Scientist: The target is the peptidase S59 domain of nuclear pore complex protein Nup98-Nup96 from Dictyostelium discoideum: RDGYQCVPSIKELSKKTDKELSSVQGFTISRDGCGSIYFPGSTNLVALDLDDIVDIEPREVSVYKDEETKPEIGYGLNRDAVVTLENCWPKNKNGEVVKEDGTILDKYENALKKVSAKSDCGFVSYSRSNGTWVFTVKHF

The starting antibody Fv, numbered sequentially along each chain, is: VH: QVQLQESGAGLVKPSETLSLTCGVAGGSMRFSIYSWIRQPPGKGLEWIGEIIVRGNASYNPSLKSRVTISVDTSKSQFSLKLSSVTAADTAVYYCAREGFTLTNIGALEYWGQGTLVTVSS VL: DIQMTQSPSILSASVGDRVTITCRASQSISDFLAWYQQKPGKAPTLVIYDADYLQSGVPSRFSGTESGTEFTLTISSLQPDDFATYYCQQFLDNPLTFGQGTKLEIK

This is the structural model for those sequences.
Amino acid sequence: RDGYQCVPSIKELSKKTDKELSSVQGFTISRDGCGSIYFPGSTNLVALDLDDIVDIEPREVSVYKDEETKPEIGYGLNRDAVVTLENCWPKNKNGEVVKEDGTILDKYENALKKVSAKSDCGFVSYSRSNGTWVFTVKHF
Amino acid sequence: QVQLQESGAGLVKPSETLSLTCGVAGGSMRFSIYSWIRQPPGKGLEWIGEIIVRGNASYNPSLKSRVTISVDTSKSQFSLKLSSVTAADTAVYYCAREGFTLTNIGALEYWGQGTLVTVSS
Amino acid sequence: DIQMTQSPSILSASVGDRVTITCRASQSISDFLAWYQQKPGKAPTLVIYDADYLQSGVPSRFSGTESGTEFTLTISSLQPDDFATYYCQQFLDNPLTFGQGTKLEIK
Repeated sequence: RDGYQCVPSIKELSKKTDKELSSVQGFTISRDGCGSIYFPGSTNLVALDLDDIVDIEPREVSVYKDEETKPEIGYGLNRDAVVTLENCWPKNKNGEVVKEDGTILDKYENALKKVSAKSDCGFVSYSRSNGTWVFTVKHF
Repeated sequence: QVQLQESGAGLVKPSETLSLTCGVAGGSMRFSIYSWIRQPPGKGLEWIGEIIVRGNASYNPSLKSRVTISVDTSKSQFSLKLSSVTAADTAVYYCAREGFTLTNIGALEYWGQGTLVTVSS
Repeated sequence: DIQMTQSPSILSASVGDRVTITCRASQSISDFLAWYQQKPGKAPTLVIYDADYLQSGVPSRFSGTESGTEFTLTISSLQPDDFATYYCQQFLDNPLTFGQGTKLEIK
């Protein structure tokens, strides 16, 4: 849980009954400096071990690493979500991170759109000011 | 860190179906593009197709009628089936993963060792 | 389909030579081009991506250039480990397509 945060907070979630946990509104889990996952609408959190299910890393998110424990689409956290990844920057030919607006960032943003389309994900935005990439998924 | 390994029968009779599996170790399969490439002995490389775990497969039009690529995320595997094979399908078959490292998206960063499949009666 | 035409098919050279391999795309592919090295009995390995970016672990004697639809791979001072077959590949559009290869042989 180091560097992870939830909305509603873990403290608030711990006070909820199973009925209340079965319909948590707007559940969001984030990791400082890495990104966040927003689950629109109602989410059933009953009996979920969030530390076991969700990994948010630099430029990567994983929900249900173990495919054998992944529920059917629409159940648990295997549902539609909005993913935000921070600090997504390309590198130049010397391996240096490129943050300056220009041709390299033009190509990078186009590559992000291409990967989103190939992954059946919805590209939302890429911020060149801070390297934030936002996309939607229909499931994990 | 990402490792790919092909497996399957090395000999297939004409008109039958070539079937290969690629095991994926290290890293998540999610948001990655996995490909099959083949190389006839002494010849060049041919892209067969690709699959994305959350998306559909895409195939080389020259092979589309005979090829199926699928993924089994529970086993961390993806597979190739090529039906109605002939001697022209004799090749080394490679599985590969496109880079999702944001600077080489679309380039084939990781390759398996390759496996020879011979089509012979 | 985007065709990749590679030349020469065979290149003979000596250790220490500067060699250049050329690849031409049948249409604009921007910089969505990769170069691979393949040694006999081995899988290809990525050398250059995005036309002129060195893959991690590749020696600095390798470089790539782009001019319009023409791309080059240059090895500035050929080493024994560099004798192999080289392929270009476009990754702008499916189907992904390769050049026919250039075999770099010891003279």

Colleague: All structures and outcomes here are computed predictions, untested by experiment.

Scientist: Should heavy-chain p.Leu102Tyr/light-chain p.Phe91Tyr go into affinity maturation?

Colleague: Optional; predicted binding seems unaffected, so the start remains the parent. Neither antibody has a reliable pose for interpreting these CDR-H3 and CDR-L3 changes.

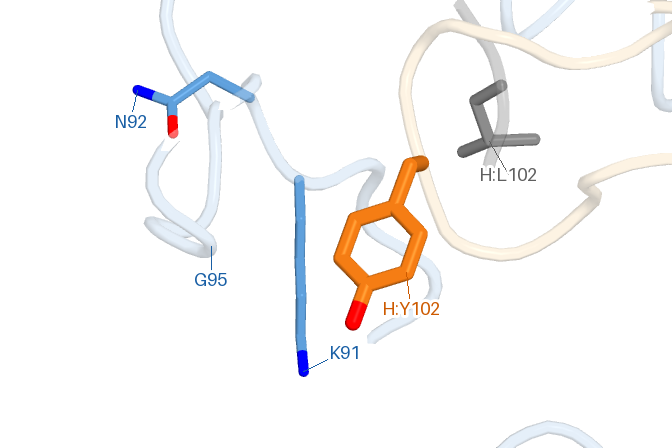
Heavy-chain p.Leu102Tyr, overlaid on the new pose, with the old side chain gray, the new orange, and target Lys91, Asn92 and Gly95 blue. These views use one predicted model apiece and draw its polar contacts as dashes; only those that persist from model to model count as bonds in the text.

Scientist: Summarise the binding consequence of heavy-chain p.Phe100Met.

Colleague: Essentially unaltered predicted binding, so the parent stays. This CDR-H3 position remains hydrophobic, and the pose remains uncertain.

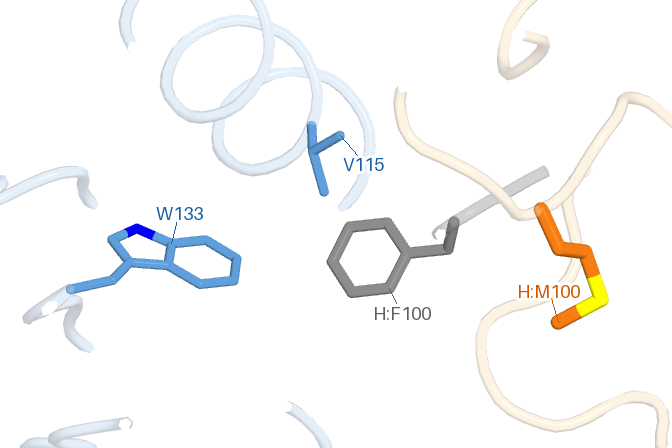
Heavy-chain p.Phe100Met with target Val115 and Trp133.

Scientist: Is the heavy-chain p.Thr101Gln/light-chain p.Asp52Tyr design a weaker or stronger partner?

Colleague: Probably weaker, as modelled, so it is dropped. It lengthens a CDR-H3 side chain and removes a CDR-L2 charge, but no dependable pose explains the result.

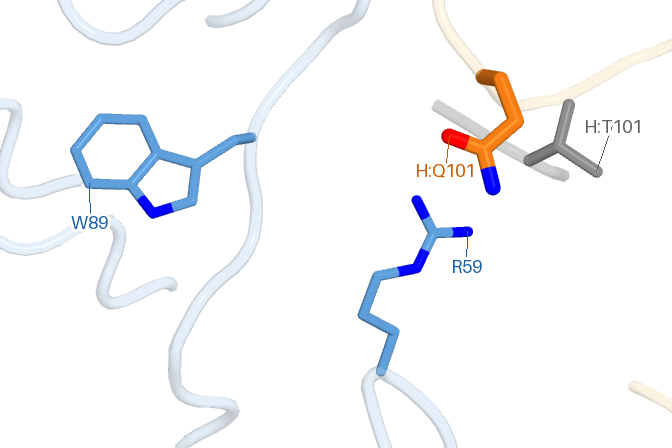
Heavy-chain p.Thr101Gln with target Arg59 and Trp89.

Scientist: Is light-chain p.Asp52Gln expected to keep, gain or lose binding?

Colleague: It probably loses predicted binding, so Asp52 stays. Contacts remain unresolved, although both designs lacking this aspartate seem worse, hinting that its charge matters.

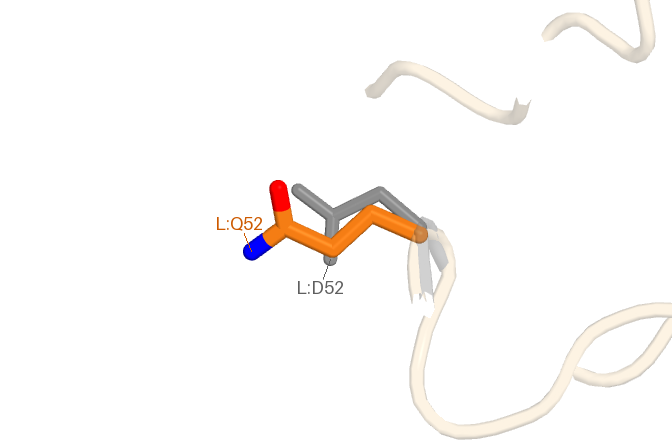
Light-chain p.Asp52Gln, overlaid on the new pose, with no target residue close enough to draw.

Scientist: Does heavy-chain p.Ile52Asn improve recognition of the target?

Colleague: Yes, predicted recognition improves, and this becomes the parent. A credible pose emerges, with Asn52 in CDR-H2 hydrogen-bonding to the backbone of target Lys118. Isoleucine's side chain cannot make that bond, so the amide plausibly helps anchor the loop.

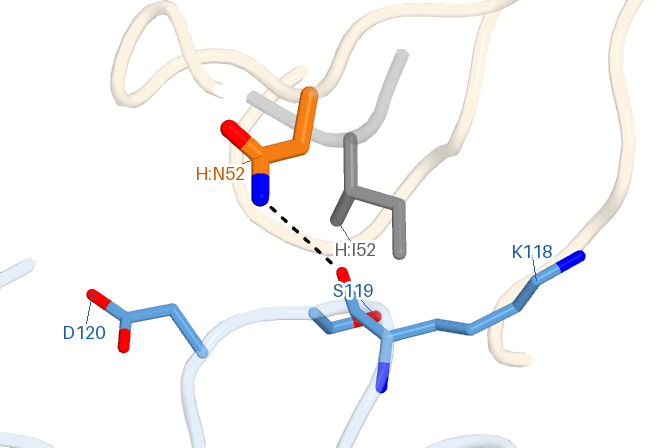
Heavy-chain p.Ile52Asn with target Lys118, Ser119 and Asp120.

Scientist: Should heavy-chain p.Ile33Val/p.Phe100Arg go into affinity maturation?

Colleague: No; the pair seems to undermine predicted binding. Val33 in CDR-H1 still rests against target Lys118. However, Phe100 lies against target Val115 and Trp133, whereas arginine finds no stable partner. Heavy-chain Phe31 and Arg54 also lose packing. A charge may suit that hydrophobic patch poorly, though the two changes are not separated.

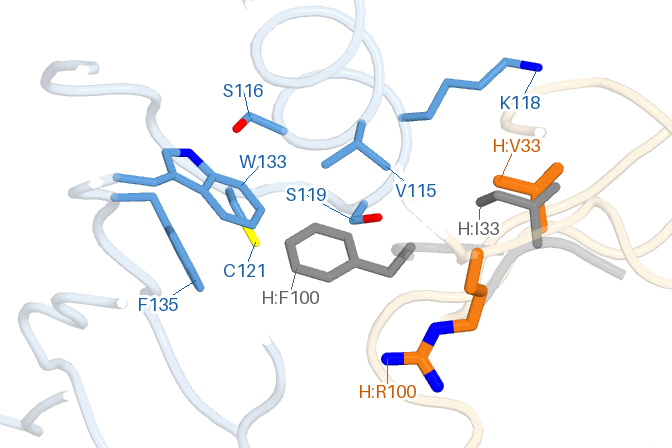
Heavy-chain p.Ile33Val/p.Phe100Arg with target residues including Val115, Lys118 and Trp133.

Scientist: Summarise the binding consequence of heavy-chain p.Phe100Leu/p.Leu102Asp.

Colleague: Predicted binding is about the same, so the parent stays. Leu100 loses the ring's contacts. Leu102 nestles against target Arg59, Cys88, Tyr108, Leu112 and Trp133, while Asp102 only grazes Arg59, Lys91 and Tyr108. The pose shifts, and heavy-chain Arg30 trades hydrogen bonds to the target backbone for a salt bridge with target Glu60, perhaps offsetting the losses.

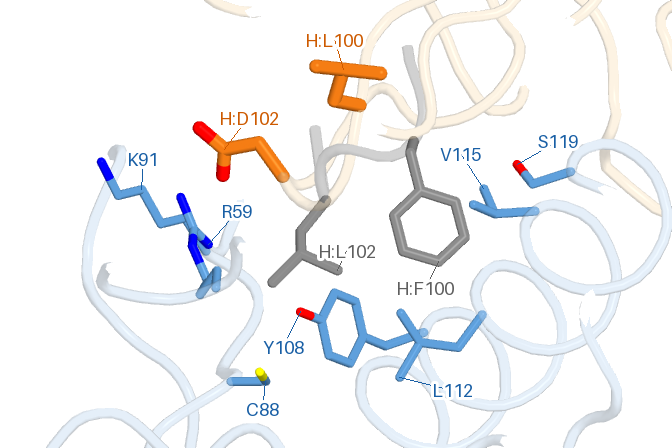
Heavy-chain p.Phe100Leu/p.Leu102Asp with target residues including Arg59, Lys91, Tyr108 and Val115.

Scientist: Is heavy-chain p.Arg30Phe/light-chain p.Phe91Asn a weaker or stronger partner?

Colleague: Stronger, the prediction suggests, and both changes carry forward. In CDR-H1, Arg30 hydrogen-bonds to the backbones of target Ser119, Asp120 and His139 and touches Phe140. Phe30 instead settles among target Val61, Cys121, Phe135, Val137 and Phe140, its backbone bonding to Glu60. The pose shifts, bringing heavy-chain Phe31 onto target Val115 and Trp133. Light-chain residue 91 keeps its backbone bond to target Lys114. An aromatic ring in hydrophobic surroundings is a plausible explanation, but either change could contribute.

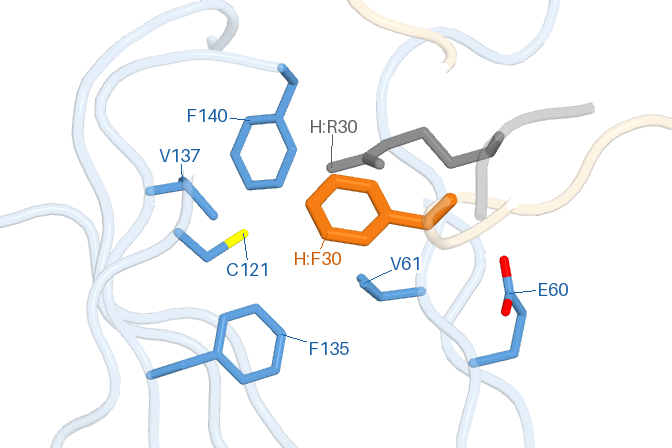
Heavy-chain p.Arg30Phe, overlaid on the new pose, with target Glu60, Val61, Cys121, Phe135, Val137 and Phe140.

Scientist: Is heavy-chain p.Leu102Asp alone expected to keep, gain or lose binding?

Colleague: It is expected to gain, and becomes the parent. Leucine's packing against target Tyr108 and Leu112 gives way to packing, a salt bridge and a backbone-to-backbone hydrogen bond with target Lys91. A small polar residue apparently suits this target loop. The earlier design with this change also had Leu100 and a different parent, so context seems to matter.

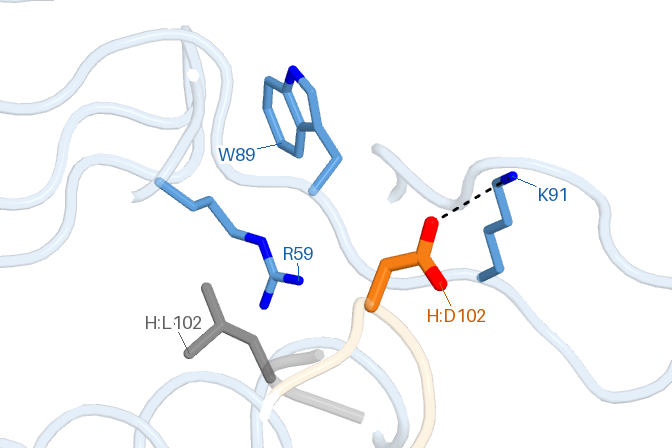
Heavy-chain p.Leu102Asp, overlaid on the new pose, with target Arg59, Trp89 and Lys91.

Scientist: Does heavy-chain p.Thr103Asn improve recognition?

Colleague: No, predicted recognition worsens, so Thr103 stays in CDR-H3. Threonine leans on target Lys91; asparagine also reaches Pro90 and bonds to the Lys91 backbone. But heavy-chain Asp102 loses its hold on that lysine, suggesting that the new bond displaces a more valuable arrangement.

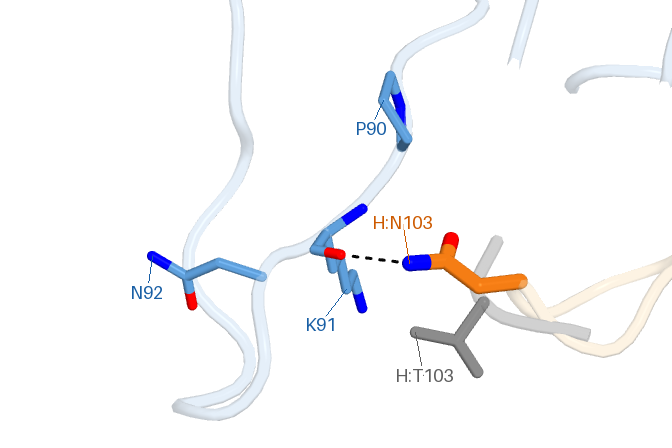
Heavy-chain p.Thr103Asn with target Pro90, Lys91 and Asn92.

Scientist: Should light-chain p.Asp31Gly/p.Leu92Asp go into affinity maturation?

Colleague: Yes; the pair seems to boost predicted binding and joins the parent. In CDR-L3, Leu92 scarcely meets target Lys114, whereas Asp92 forms a salt bridge with it, although neighbouring Asn91 loses its bond. In CDR-L1, Gly31 replaces a salt bridge to target Lys107 with a backbone hydrogen bond, and light-chain Phe32 gains packing against target Lys107 and Ala111. Both the relocated charge and a closer fit to this helix may help.

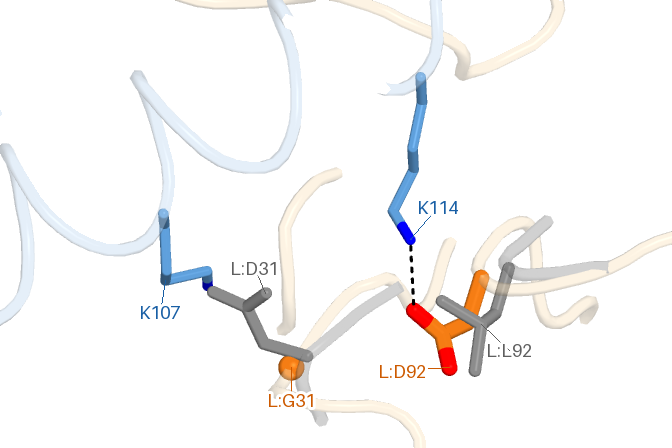
Light-chain p.Asp31Gly/p.Leu92Asp with target Lys107 and Lys114.

Scientist: Summarise the binding consequence of heavy-chain p.Asn56Ser.

Colleague: Largely unaltered in the prediction, so Asn56 stays in CDR-H2. Serine loses the packing against target Asp120 but keeps a hydrogen bond to it, which may suffice.

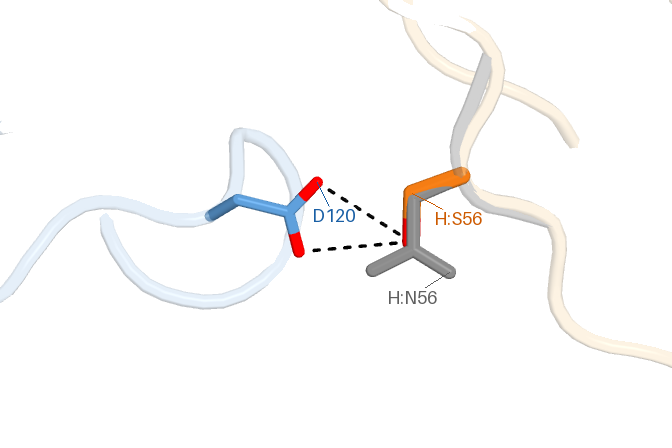
Heavy-chain p.Asn56Ser with target Asp120.

Scientist: Is heavy-chain p.Met29Gly a weaker or stronger partner?

Colleague: Slightly stronger, as modelled, and it becomes the parent. Methionine in CDR-H1 presses against target Glu60, which glycine merely brushes, and heavy-chain Phe30 loses contact with target Phe135. These losses do not explain the small gain.

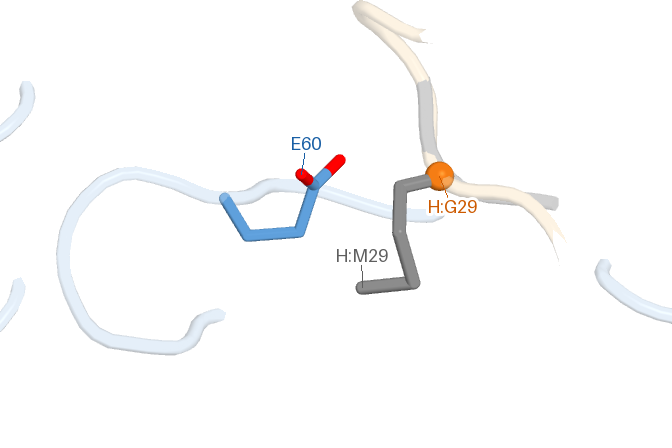
Heavy-chain p.Met29Gly with target Glu60.

Scientist: Is heavy-chain p.Ile33Glu/light-chain p.Gly31Phe expected to keep, gain or lose binding?

Colleague: It is expected to lose a great deal, and is dropped. Glu33 touches target Lys118, as isoleucine does, without gaining a salt bridge. Light-chain Phe31 swaps the backbone bond to target Lys107 for packing. Despite new contacts elsewhere, heavy-chain Glu50 loses packing against target Lys118, and heavy-chain Asn52 loses target Ser119 and Asp120. Crowded negative charges, bulk replacing glycine, or both could be responsible.

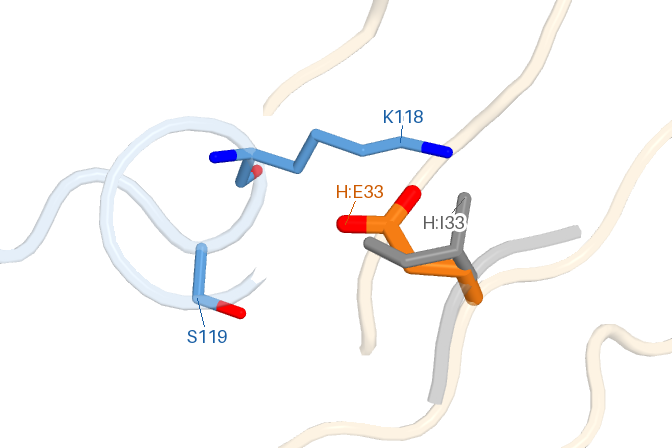
Heavy-chain p.Ile33Glu with target Lys118 and Ser119.

Scientist: Does heavy-chain p.Asp102Ser improve recognition?

Colleague: No; predicted recognition is about the same, so Asp102 stays. Serine loses the salt bridge to target Lys91 but keeps the packing and backbone bond, while heavy-chain Thr101 gains a backbone bond to target Arg59. The charge therefore seems dispensable.

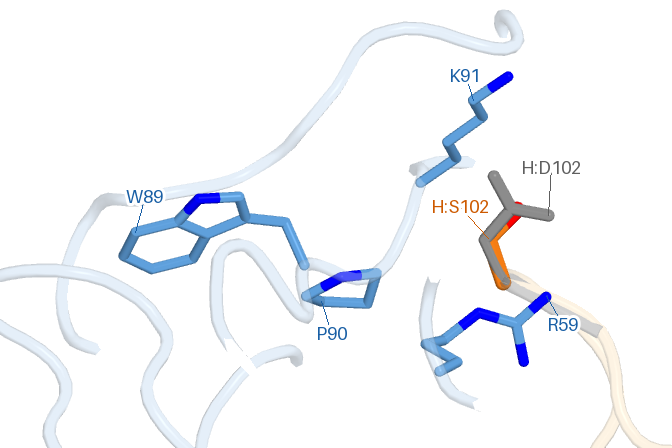
Heavy-chain p.Asp102Ser with target Arg59, Trp89, Pro90 and Lys91.

Scientist: Which design is best overall?

Colleague: The one combining heavy-chain p.Met29Gly/p.Arg30Phe/p.Ile52Asn/p.Leu102Asp with light-chain p.Asp31Gly/p.Phe91Asn/p.Leu92Asp. It ranks far above the start, with a confidently predicted interface: VH: QVQLQESGAGLVKPSETLSLTCGVAGGSGFFSIYSWIRQPPGKGLEWIGEINVRGNASYNPSLKSRVTISVDTSKSQFSLKLSSVTAADTAVYYCAREGFTDTNIGALEYWGQGTLVTVSS VL: DIQMTQSPSILSASVGDRVTITCRASQSISGFLAWYQQKPGKAPTLVIYDADYLQSGVPSRFSGTESGTEFTLTISSLQPDDFATYYCQQNDDNPLTFGQGTKLEIK

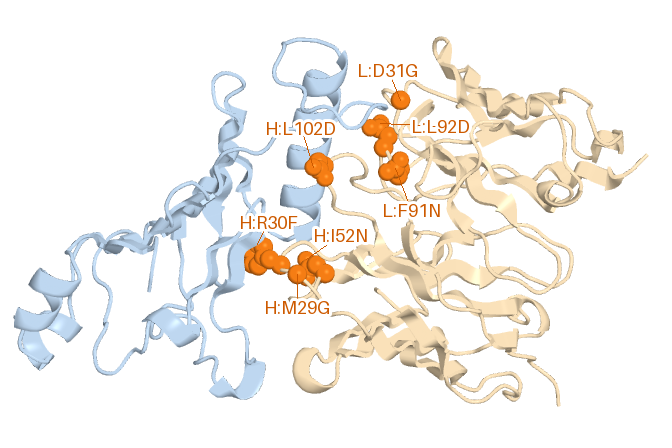
The final complex, with the target pale blue, the antibody pale orange and side chains differing from the start as orange spheres.

Scientist: What does this target want from a binder?

Colleague: The predictions favor hydrophobic rings at heavy-chain 30 and 31, covering target Val61, Val115, Trp133 and Phe140. Heavy-chain Phe100 adjoins them, though methionine and leucine seem tolerated in the backgrounds tried. They also favor small polar heavy-chain residues: asparagine at 52 for the target Lys118 backbone, asparagine or serine at 56 for Asp120, and aspartate or serine at 102 for Lys91.

Acids meet the target's lysines in the model: heavy-chain Glu50 and Glu98 pair with Lys118, light-chain Asp52 with Lys93, and light-chain Asp92 with Lys114. Light-chain Gly31 and Phe32 fit against the helix at target Lys107.

The predictions disfavor asparagine at heavy-chain 103 and, less certainly, removing light-chain Asp52. They also discourage heavy-chain Val33 with Arg100, and especially heavy-chain Glu33 with light-chain Phe31, though these are judged only as pairs. A new contact seems worthwhile only when it outweighs what its neighbours give up.